# Side-chain changes in a minibinder against an HTH LytTR-type domain

The starting design was an 82-residue minibinder that laid its second and third helices against strands and loops of the target, an HTH LytTR-type domain-containing protein from Spirosomataceae. All structures and outcomes here came from computational prediction, and none was measured at the bench.

Target sequence: MHKLRKNEPNEIIYLKADSNYTIFEFTNGEKDISGFTLKHHQEKPELKGFLRVNRAYLLNPKYIDRIIKQDSTFDIRLSDGTKTKVSRRRLQTIIPRAEKYSLFG

Starting design: SEKERRFAAALAAAGGESLSPRQQRRAVRAGVQRAEILQRYGLSFRSPTSQEAFLDALEQLVGPRARRIFRSFARVLLRLEQ

Predicted starting complex, target first:
Amino acid sequence: MHKLRKNEPNEIIYLKADSNYTIFEFTNGEKDISGFTLKHHQEKPELKGFLRVNRAYLLNPKYIDRIIKQDSTFDIRLSDGTKTKVSRRRLQTIIPRAEKYSLFG
Amino acid sequence: SEKERRFAAALAAAGGESLSPRQQRRAVRAGVQRAEILQRYGLSFRSPTSQEAFLDALEQLVGPRARRIFRSFARVLLRLEQ
Repeated sequence: MHKLRKNEPNEIIYLKADSNYTIFEFTNGEKDISGFTLKHHQEKPELKGFLRVNRAYLLNPKYIDRIIKQDSTFDIRLSDGTKTKVSRRRLQTIIPRAEKYSLFG
Repeated sequence: SEKERRFAAALAAAGGESLSPRQQRRAVRAGVQRAEILQRYGLSFRSPTSQEAFLDALEQLVGPRARRIFRSFARVLLRLEQ
């Protein structure tokens, strides 16, 4: 199991699925790799509150710059410039949480 | 592919032939994917997390016995990356 230091979740911008692996992106520009899925990491207590916005991304809401509604999509911009979007099947879950955190731009 | 053949040979040398052919193909795929990811993101092949990631992926894809069989597999992978 991939082990995190006590304060490490605050330094994670996102987790990303890549093939059978998960990639961590940190605020200091460092990256790391895990052999566990995004679903496995999503269920960890240390990552409670992270937002699974699509199949590929599990985001730290602290680093979401804003979410923008455009036509039929909800586009997400992260503080590091990374862009992704909310998948249609996850809209019901994500929209209320984004409203609670005032993430809509 | 040549990478897949080389990895399959290394897997066999590490004891992977005790796995079914389907399990062996999954292990080879996981190993090749890991190597591609390490190169893509500039991660060290020798770091503990990079080595553990393969063993974790094997456990998820094949089962806990595969993890136990291939704990020395990191050394074989290091030779392939050298």

Target Tyr21 lay between the two helices, hydrogen-bonded to the backbone of binder Ala30 and surrounded by binder Gln33, Arg34, Ile37, Ala53 and Ala57. Target Asp18 formed a salt bridge with binder Arg40 and a hydrogen bond with binder Tyr41. In the binder's connecting loop, Leu43 rested on target Lys31, Asp32 and Ile33, while helix 3 ran from target Asp32 to Phe36.

Each trial modified the parent sequence, meaning the best design up to that point.

## Trial 1: S50F

Binder Ser50, in helix 3, only grazed target Ile33. With phenylalanine there, predicted affinity was lower, and the change was dropped. The ring did pack on Ile33, but binder Leu38 lost that same residue and binder Leu43 lost target Asp32, suggesting that the added bulk displaced existing packing.

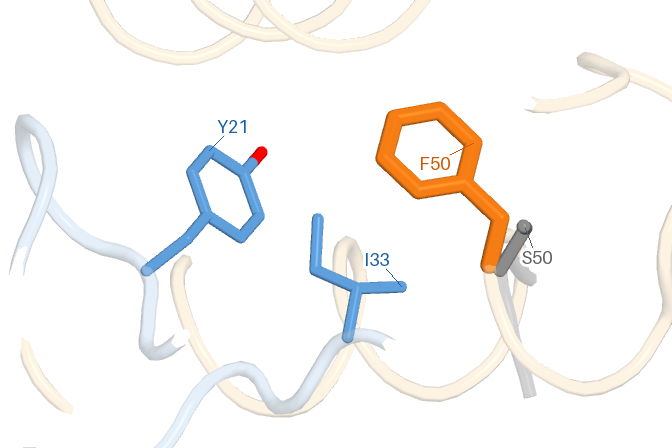
S50F near target Tyr21 and Ile33, with the old side chain gray, the new one orange and target residues blue. Dashes in these pictures mark polar contacts in a single prediction; the discussion ignores those that don't recur across predictions.

## Trial 2: A53G and F54G

In binder helix 3, Ala53 sat against target Tyr21, Ile33 and Ser34, while Phe54 just brushed Tyr21. Turning both into glycine made the modelled interaction much weaker, and the pair was discarded. Both glycines made only glancing contact, and binder Ala30 lost its hydrogen bond. Adjacent glycines probably loosened the helix as well as removing packing surface.

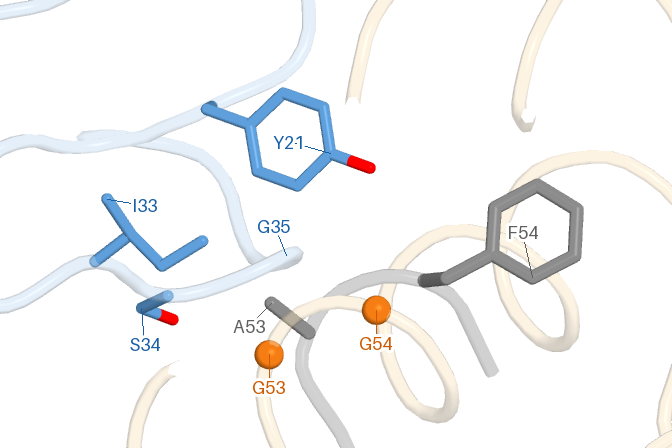
A53G and F54G beside target Tyr21, Ile33, Ser34 and Gly35.

## Trial 3: R34L and A57R

Binder Arg34 and Ala57 met target Tyr21 from helices 2 and 3, respectively. Predicted affinity was higher after the two changes, and this design became the parent sequence.

Leu34 and Arg57 both stayed on Tyr21, Arg57 also reached target Asn20, and binder Gln60 gained a hydrogen bond to the backbone of target Gly35. Leucine may have suited the aromatic ring while the long arginine extended to the polar loop, although their contributions were not separated.

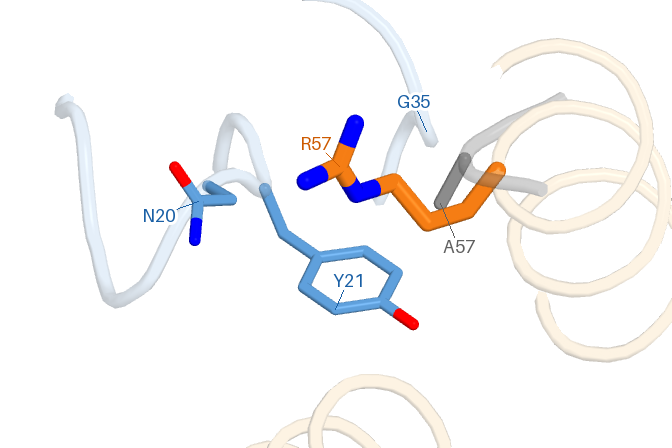
A57R with target Asn20, Tyr21 and Gly35.

## Trial 4: Q33T and A53Y

Binder Gln33 touched target Ser19 and hydrogen-bonded to Asn20; binder Ala53 still lay against target Tyr21, Ile33 and Ser34. The pair was predicted to be very harmful and was rejected. No reliable bound arrangement emerged, so there were no new contacts to inspect. Tyrosine was plausibly too large for alanine's space, though shortening Gln33 may also have mattered.

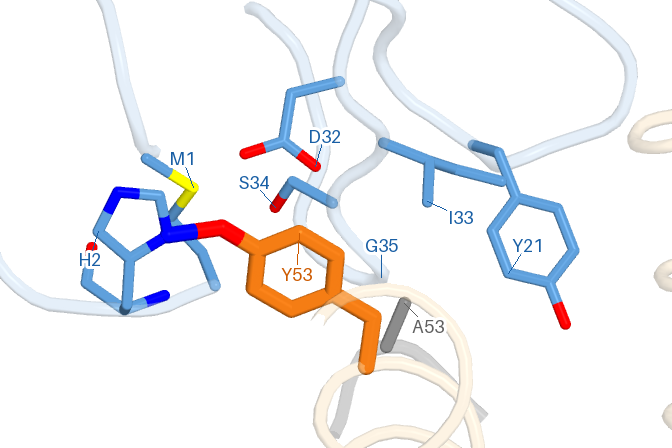
A53Y among target residues including Tyr21, Ile33 and Ser34.

## Trial 5: A53V and Q60N

Binder Ala53, on target Tyr21, Ile33 and Ser34, became valine. Binder Gln60, which bonded to the target Gly35 backbone and leaned on Phe36, became asparagine. The modelled interaction weakened, so the parent sequence stood.

Val53 kept alanine's partners, but Asn60 held no lasting contact, and the hydrogen bonds from binder Ala30 and Thr49 disappeared. Asparagine, one methylene shorter than glutamine, probably fell short of the target loop.

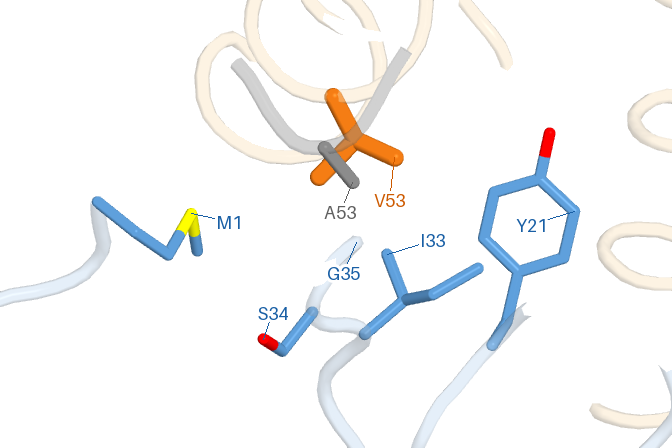
A53V shown with target Met1, Tyr21, Ile33, Ser34 and Gly35.

## Trial 6: Q33S and L43D

Binder Gln33 contacted target Ser19 and Asn20, and binder Leu43 covered target Lys31 and Ile33. Substituting serine and aspartate lowered predicted affinity, and neither was kept.

Ser33 scarcely reached the target and Asp43 had no stable partner, although binder Ser44 and Phe45 picked up contacts nearby. Leucine had likely been using the hydrocarbon parts of Lys31 and Ile33, a role that a short, charged side chain would fill poorly.

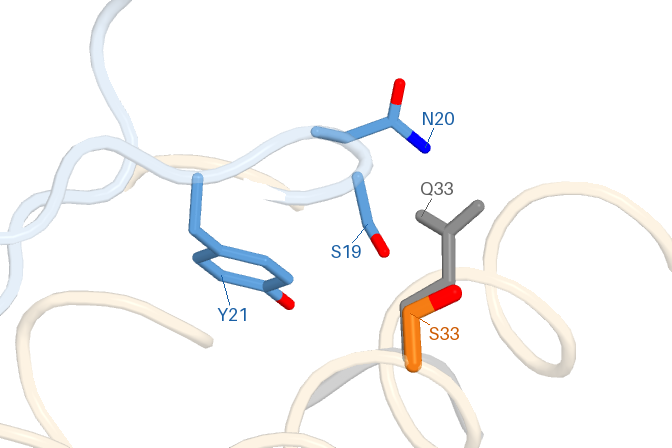
Q33S next to target Ser19, Asn20 and Tyr21.

## Trial 7: F54Q

Binder Phe54 had only marginal contact with target Tyr21. Glutamine in its place was predicted to be harmful and was set aside. Gln54 made no persistent target contact, while binder Leu38 gained target Ile33 and binder Thr49 gained target His2. These contacts did not explain the result; the phenyl ring may have supported the binder's own fold.

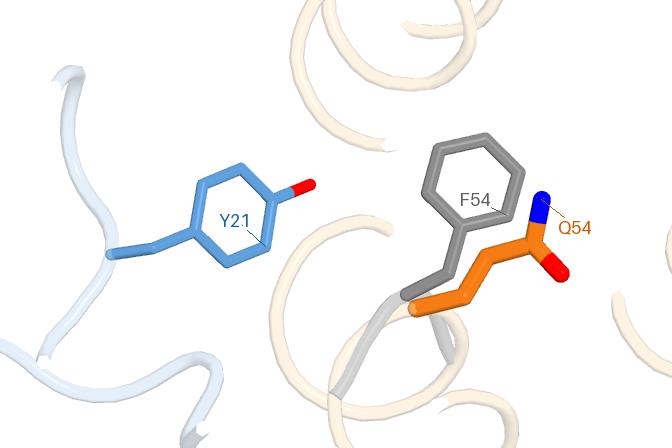
F54Q and target Tyr21.

## Trial 8: I37Y and Y41L

In binder helix 2, Ile37 rested on target Asp18 and Tyr21. Binder Tyr41, a turn along, hydrogen-bonded to target Asp18 and packed against it, Ile23 and Lys31. Predicted affinity fell sharply with these changes, and the parent sequence was retained.

The binder could not be placed on the target with confidence. Leucine lacked the hydroxyl for the Asp18 bond, and tyrosine may have crowded position 37; either could have been responsible.

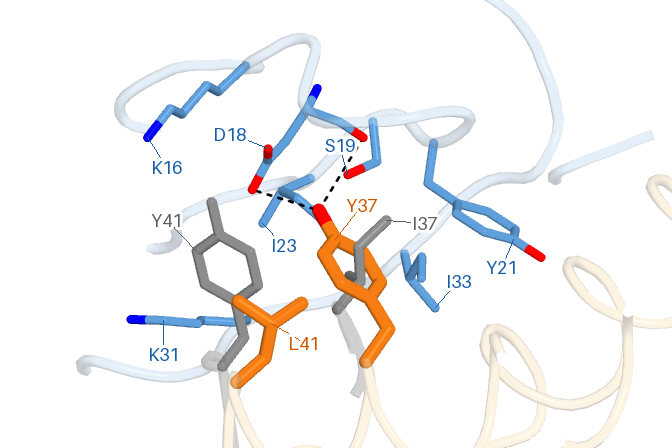
I37Y and Y41L facing target residues including Asp18, Tyr21, Ile23 and Lys31.

## Trial 9: I37V and R57A

This trial trimmed binder Ile37, which lay on target Asp18 and Tyr21, and restored alanine at binder Arg57, which lay on target Asn20 and Tyr21. The combination was predicted to be harmless but offered no clear gain, so it was not carried forward.

Val37 met target Asp18 and Ile23, and Ala57 kept only Tyr21. Binder Gln60 lost its hydrogen bond, while binder Leu61 took up target Asn20. Gains and losses may have cancelled.

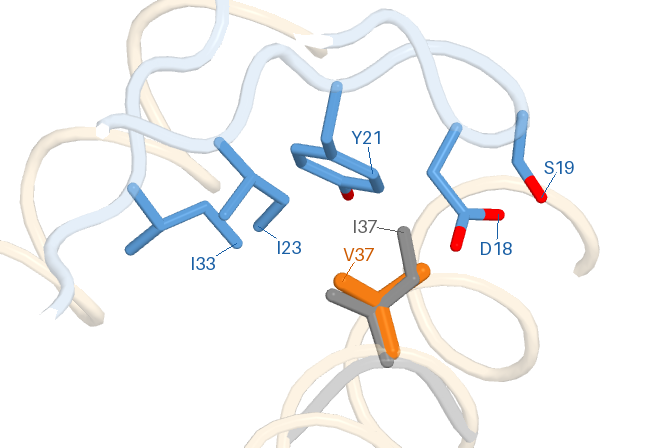
I37V with target Asp18, Ser19, Tyr21, Ile23 and Ile33.

## Trial 10: I37L and L43E

Binder Ile37, against target Asp18 and Tyr21, became leucine, and binder Leu43, against target Lys31 and Ile33, became glutamate. The result was a weaker modelled interaction, and both changes were dropped.

Leu37 added target Ser19 to its contacts, but Glu43 settled on nothing. Binder Ser44 formed a backbone hydrogen bond with target Lys31, and binder Arg57 lost target Asn20. Removing the loop's nonpolar contact was a plausible cost, though Leu37 could have contributed.

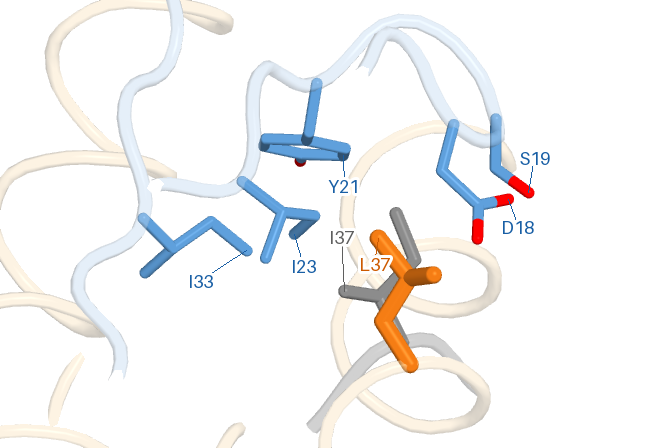
I37L near target Asp18, Ser19 and Tyr21.

## Trial 11: A53V

Valine alone now replaced binder Ala53, the neighbour of target Tyr21, Ile33 and Ser34. Predicted affinity dropped, and alanine stayed. Val53 touched the same residues, but binder Thr49 lost its hydrogen bond to target Asp32, as in trial 5. The extra methyl groups probably nudged helix 3 away from a close fit against the strand.

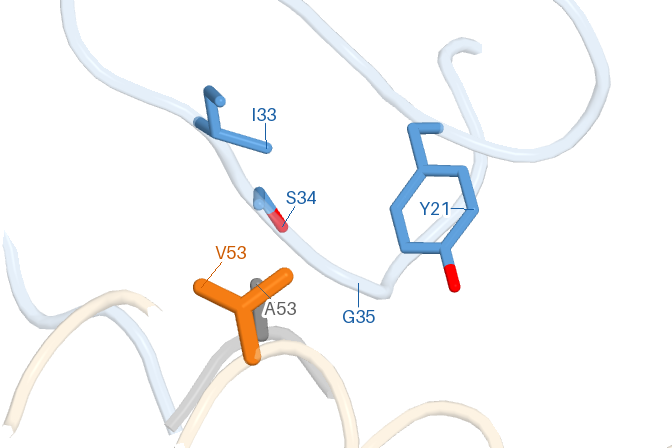
A53V against target Tyr21, Ile33, Ser34 and Gly35.

## Trial 12: Q33N and T49W

Both original binder residues made hydrogen bonds, Gln33 to target Asn20 and Thr49 to target Asp32. Replacing them was predicted to be harmful, leaving the parent sequence unchanged.

Asn33 retained packing on target Ser19 without the Asn20 bond, and Trp49 merely skimmed target Ile33. The shorter amide apparently lacked the reach, and the large ring seemed to offer little in return for threonine's hydroxyl.

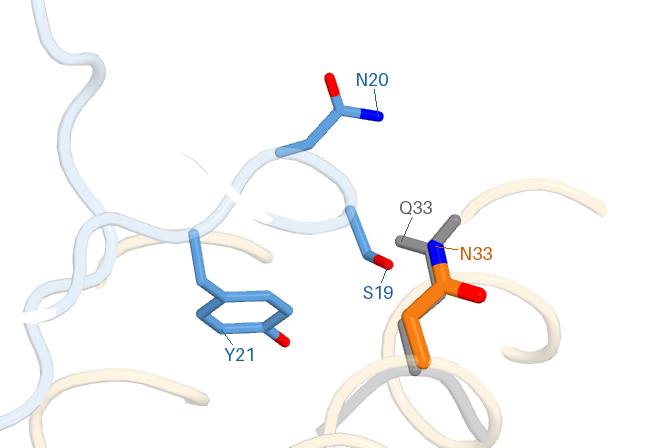
Q33N beside target Ser19, Asn20 and Tyr21.

## Trial 13: L34Y and L43Y

Tyrosines replaced binder Leu34, on target Tyr21, and binder Leu43, on target Lys31 and Ile33. The modelled interaction got weaker, and both leucines were retained.

Tyr34 still met Tyr21, but Tyr43 found no consistent contact. Binder Ala30 lost its hydrogen bond, while binder Arg40 gained one to target Ser19 and binder Phe45 reached target Ile23 and Lys31. The loop may have rearranged because a rigid ring did not fit leucine's place.

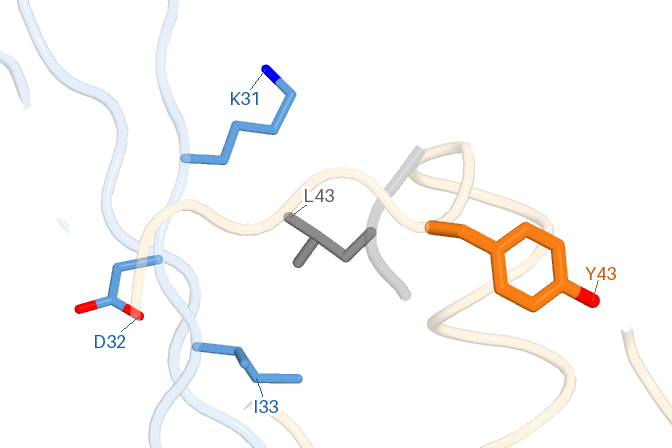
L43Y alongside target Lys31, Asp32 and Ile33.

## Trial 14: L43P and R57Q

Binder Leu43 had been touching target Lys31 and Ile33, and binder Arg57 target Asn20 and Tyr21. With proline and glutamine in their places, predicted affinity was lower, and the pair was rejected.

Gln57 hydrogen-bonded to the backbones of target Asn20 and Gly35. Pro43, however, was disengaged, and binder Tyr41 lost target Asp18 and Ile23. Proline's restricted backbone may have reshaped the loop and pulled Tyr41 aside, outweighing the new bonds.

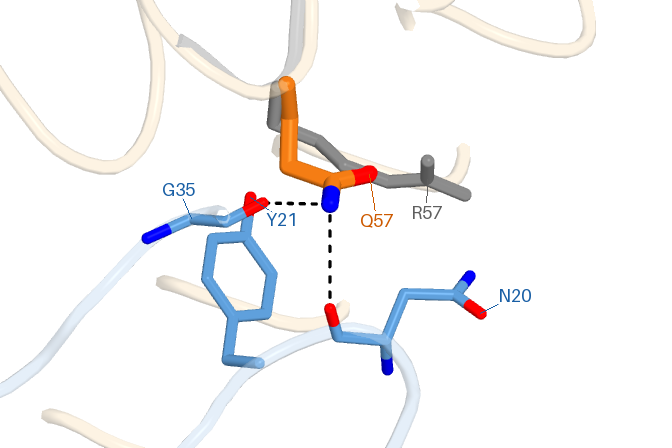
R57Q with target Asn20, Tyr21 and Gly35.

## Trial 15: L34W and S50A

Binder Leu34 leaned on target Tyr21, and binder Ser50 lay at the fringe of target Ile33. Predicted affinity was about the same with tryptophan and alanine, so the parent sequence stood. Each new residue reproduced its predecessor's contact, suggesting that position 34 had room for a large ring and that the Ser50 hydroxyl mattered little.

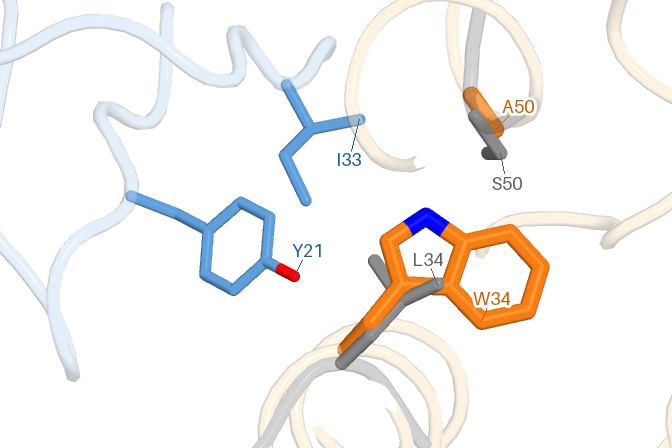
L34W and S50A near target Tyr21 and Ile33.

## Trial 16: A30G and Q60D

The backbone of binder Ala30 bonded to target Tyr21, while binder Gln60 engaged target Gly35 and Phe36. Together, the changes weakened the modelled interaction and were discarded.

Gly30 only brushed Tyr21, Asp60 had no lasting contact, and binder Gln33 lost its bond to target Asn20. Glycine may have made helix 2 less rigid, and aspartate was probably a poor stand-in for glutamine, being shorter and lacking a side-chain hydrogen-bond donor.

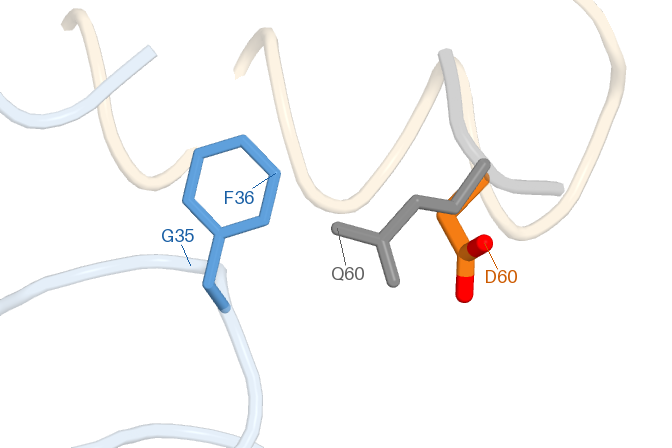
Q60D beside target Gly35 and Phe36.

## Trial 17: I37A

Binder Ile37, packed against target Asp18 and Tyr21, was cut back to alanine. The change was predicted to be helpful and entered the parent sequence.

Ala37 made only faint contact with target Ile33, while binder Gln33 regained packing on target Tyr21. The contacts alone did not account for the gain. Removing a bulky nonpolar group beside charged Asp18 may have eased crowding or left the carboxylate better solvated.

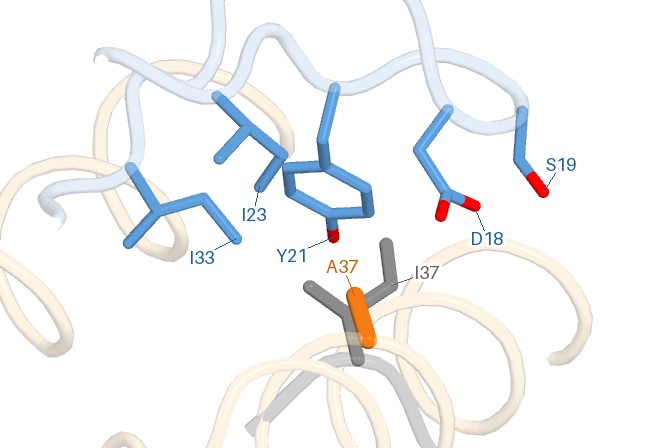
I37A among target Asp18, Ser19, Tyr21, Ile23 and Ile33.

## The final design

The best design carried R34L, I37A and A57R. Its predicted affinity was much higher than that of the starting design, and its interface was modelled with confidence.

Final sequence: SEKERRFAAALAAAGGESLSPRQQRRAVRAGVQLAEALQRYGLSFRSPTSQEAFLDRLEQLVGPRARRIFRSFARVLLRLEQ

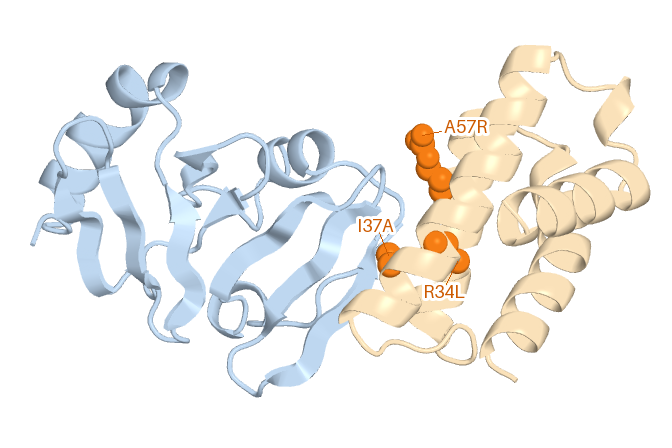
The final complex, with the target pale blue, the binder pale orange and the side chains that differ from the start as orange spheres.

## What this target wants from a binder

The predictions favored enclosing target Tyr21 with the backbone of binder Ala30, a packing side chain such as leucine at 34, and arginine at 57, although arginine's own contribution was never isolated. They favored small residues at binder positions 37 and 53, where single changes put alanine ahead of isoleucine and valine, respectively.

Around that centre, the favored designs kept polar groups of sufficient reach: binder Arg40 and Tyr41 for target Asp18, binder Gln33 for target Asn20, binder Thr49 for target Asp32, and binder Gln60 for target Gly35. They also kept two hydrophobic binder residues, Leu43 on the target strand and Phe54 just outside the interface. The evidence for positions 30, 33, 34, 41, 43, 49 and 60 came from paired changes, and Arg40 was never varied.

In the binder, the predictions disfavored a phenyl ring at 50, extra bulk at 53, glycines at the helical positions tried, shortened side chains at 33 and 60, and acidic residues, tyrosine or proline at 43.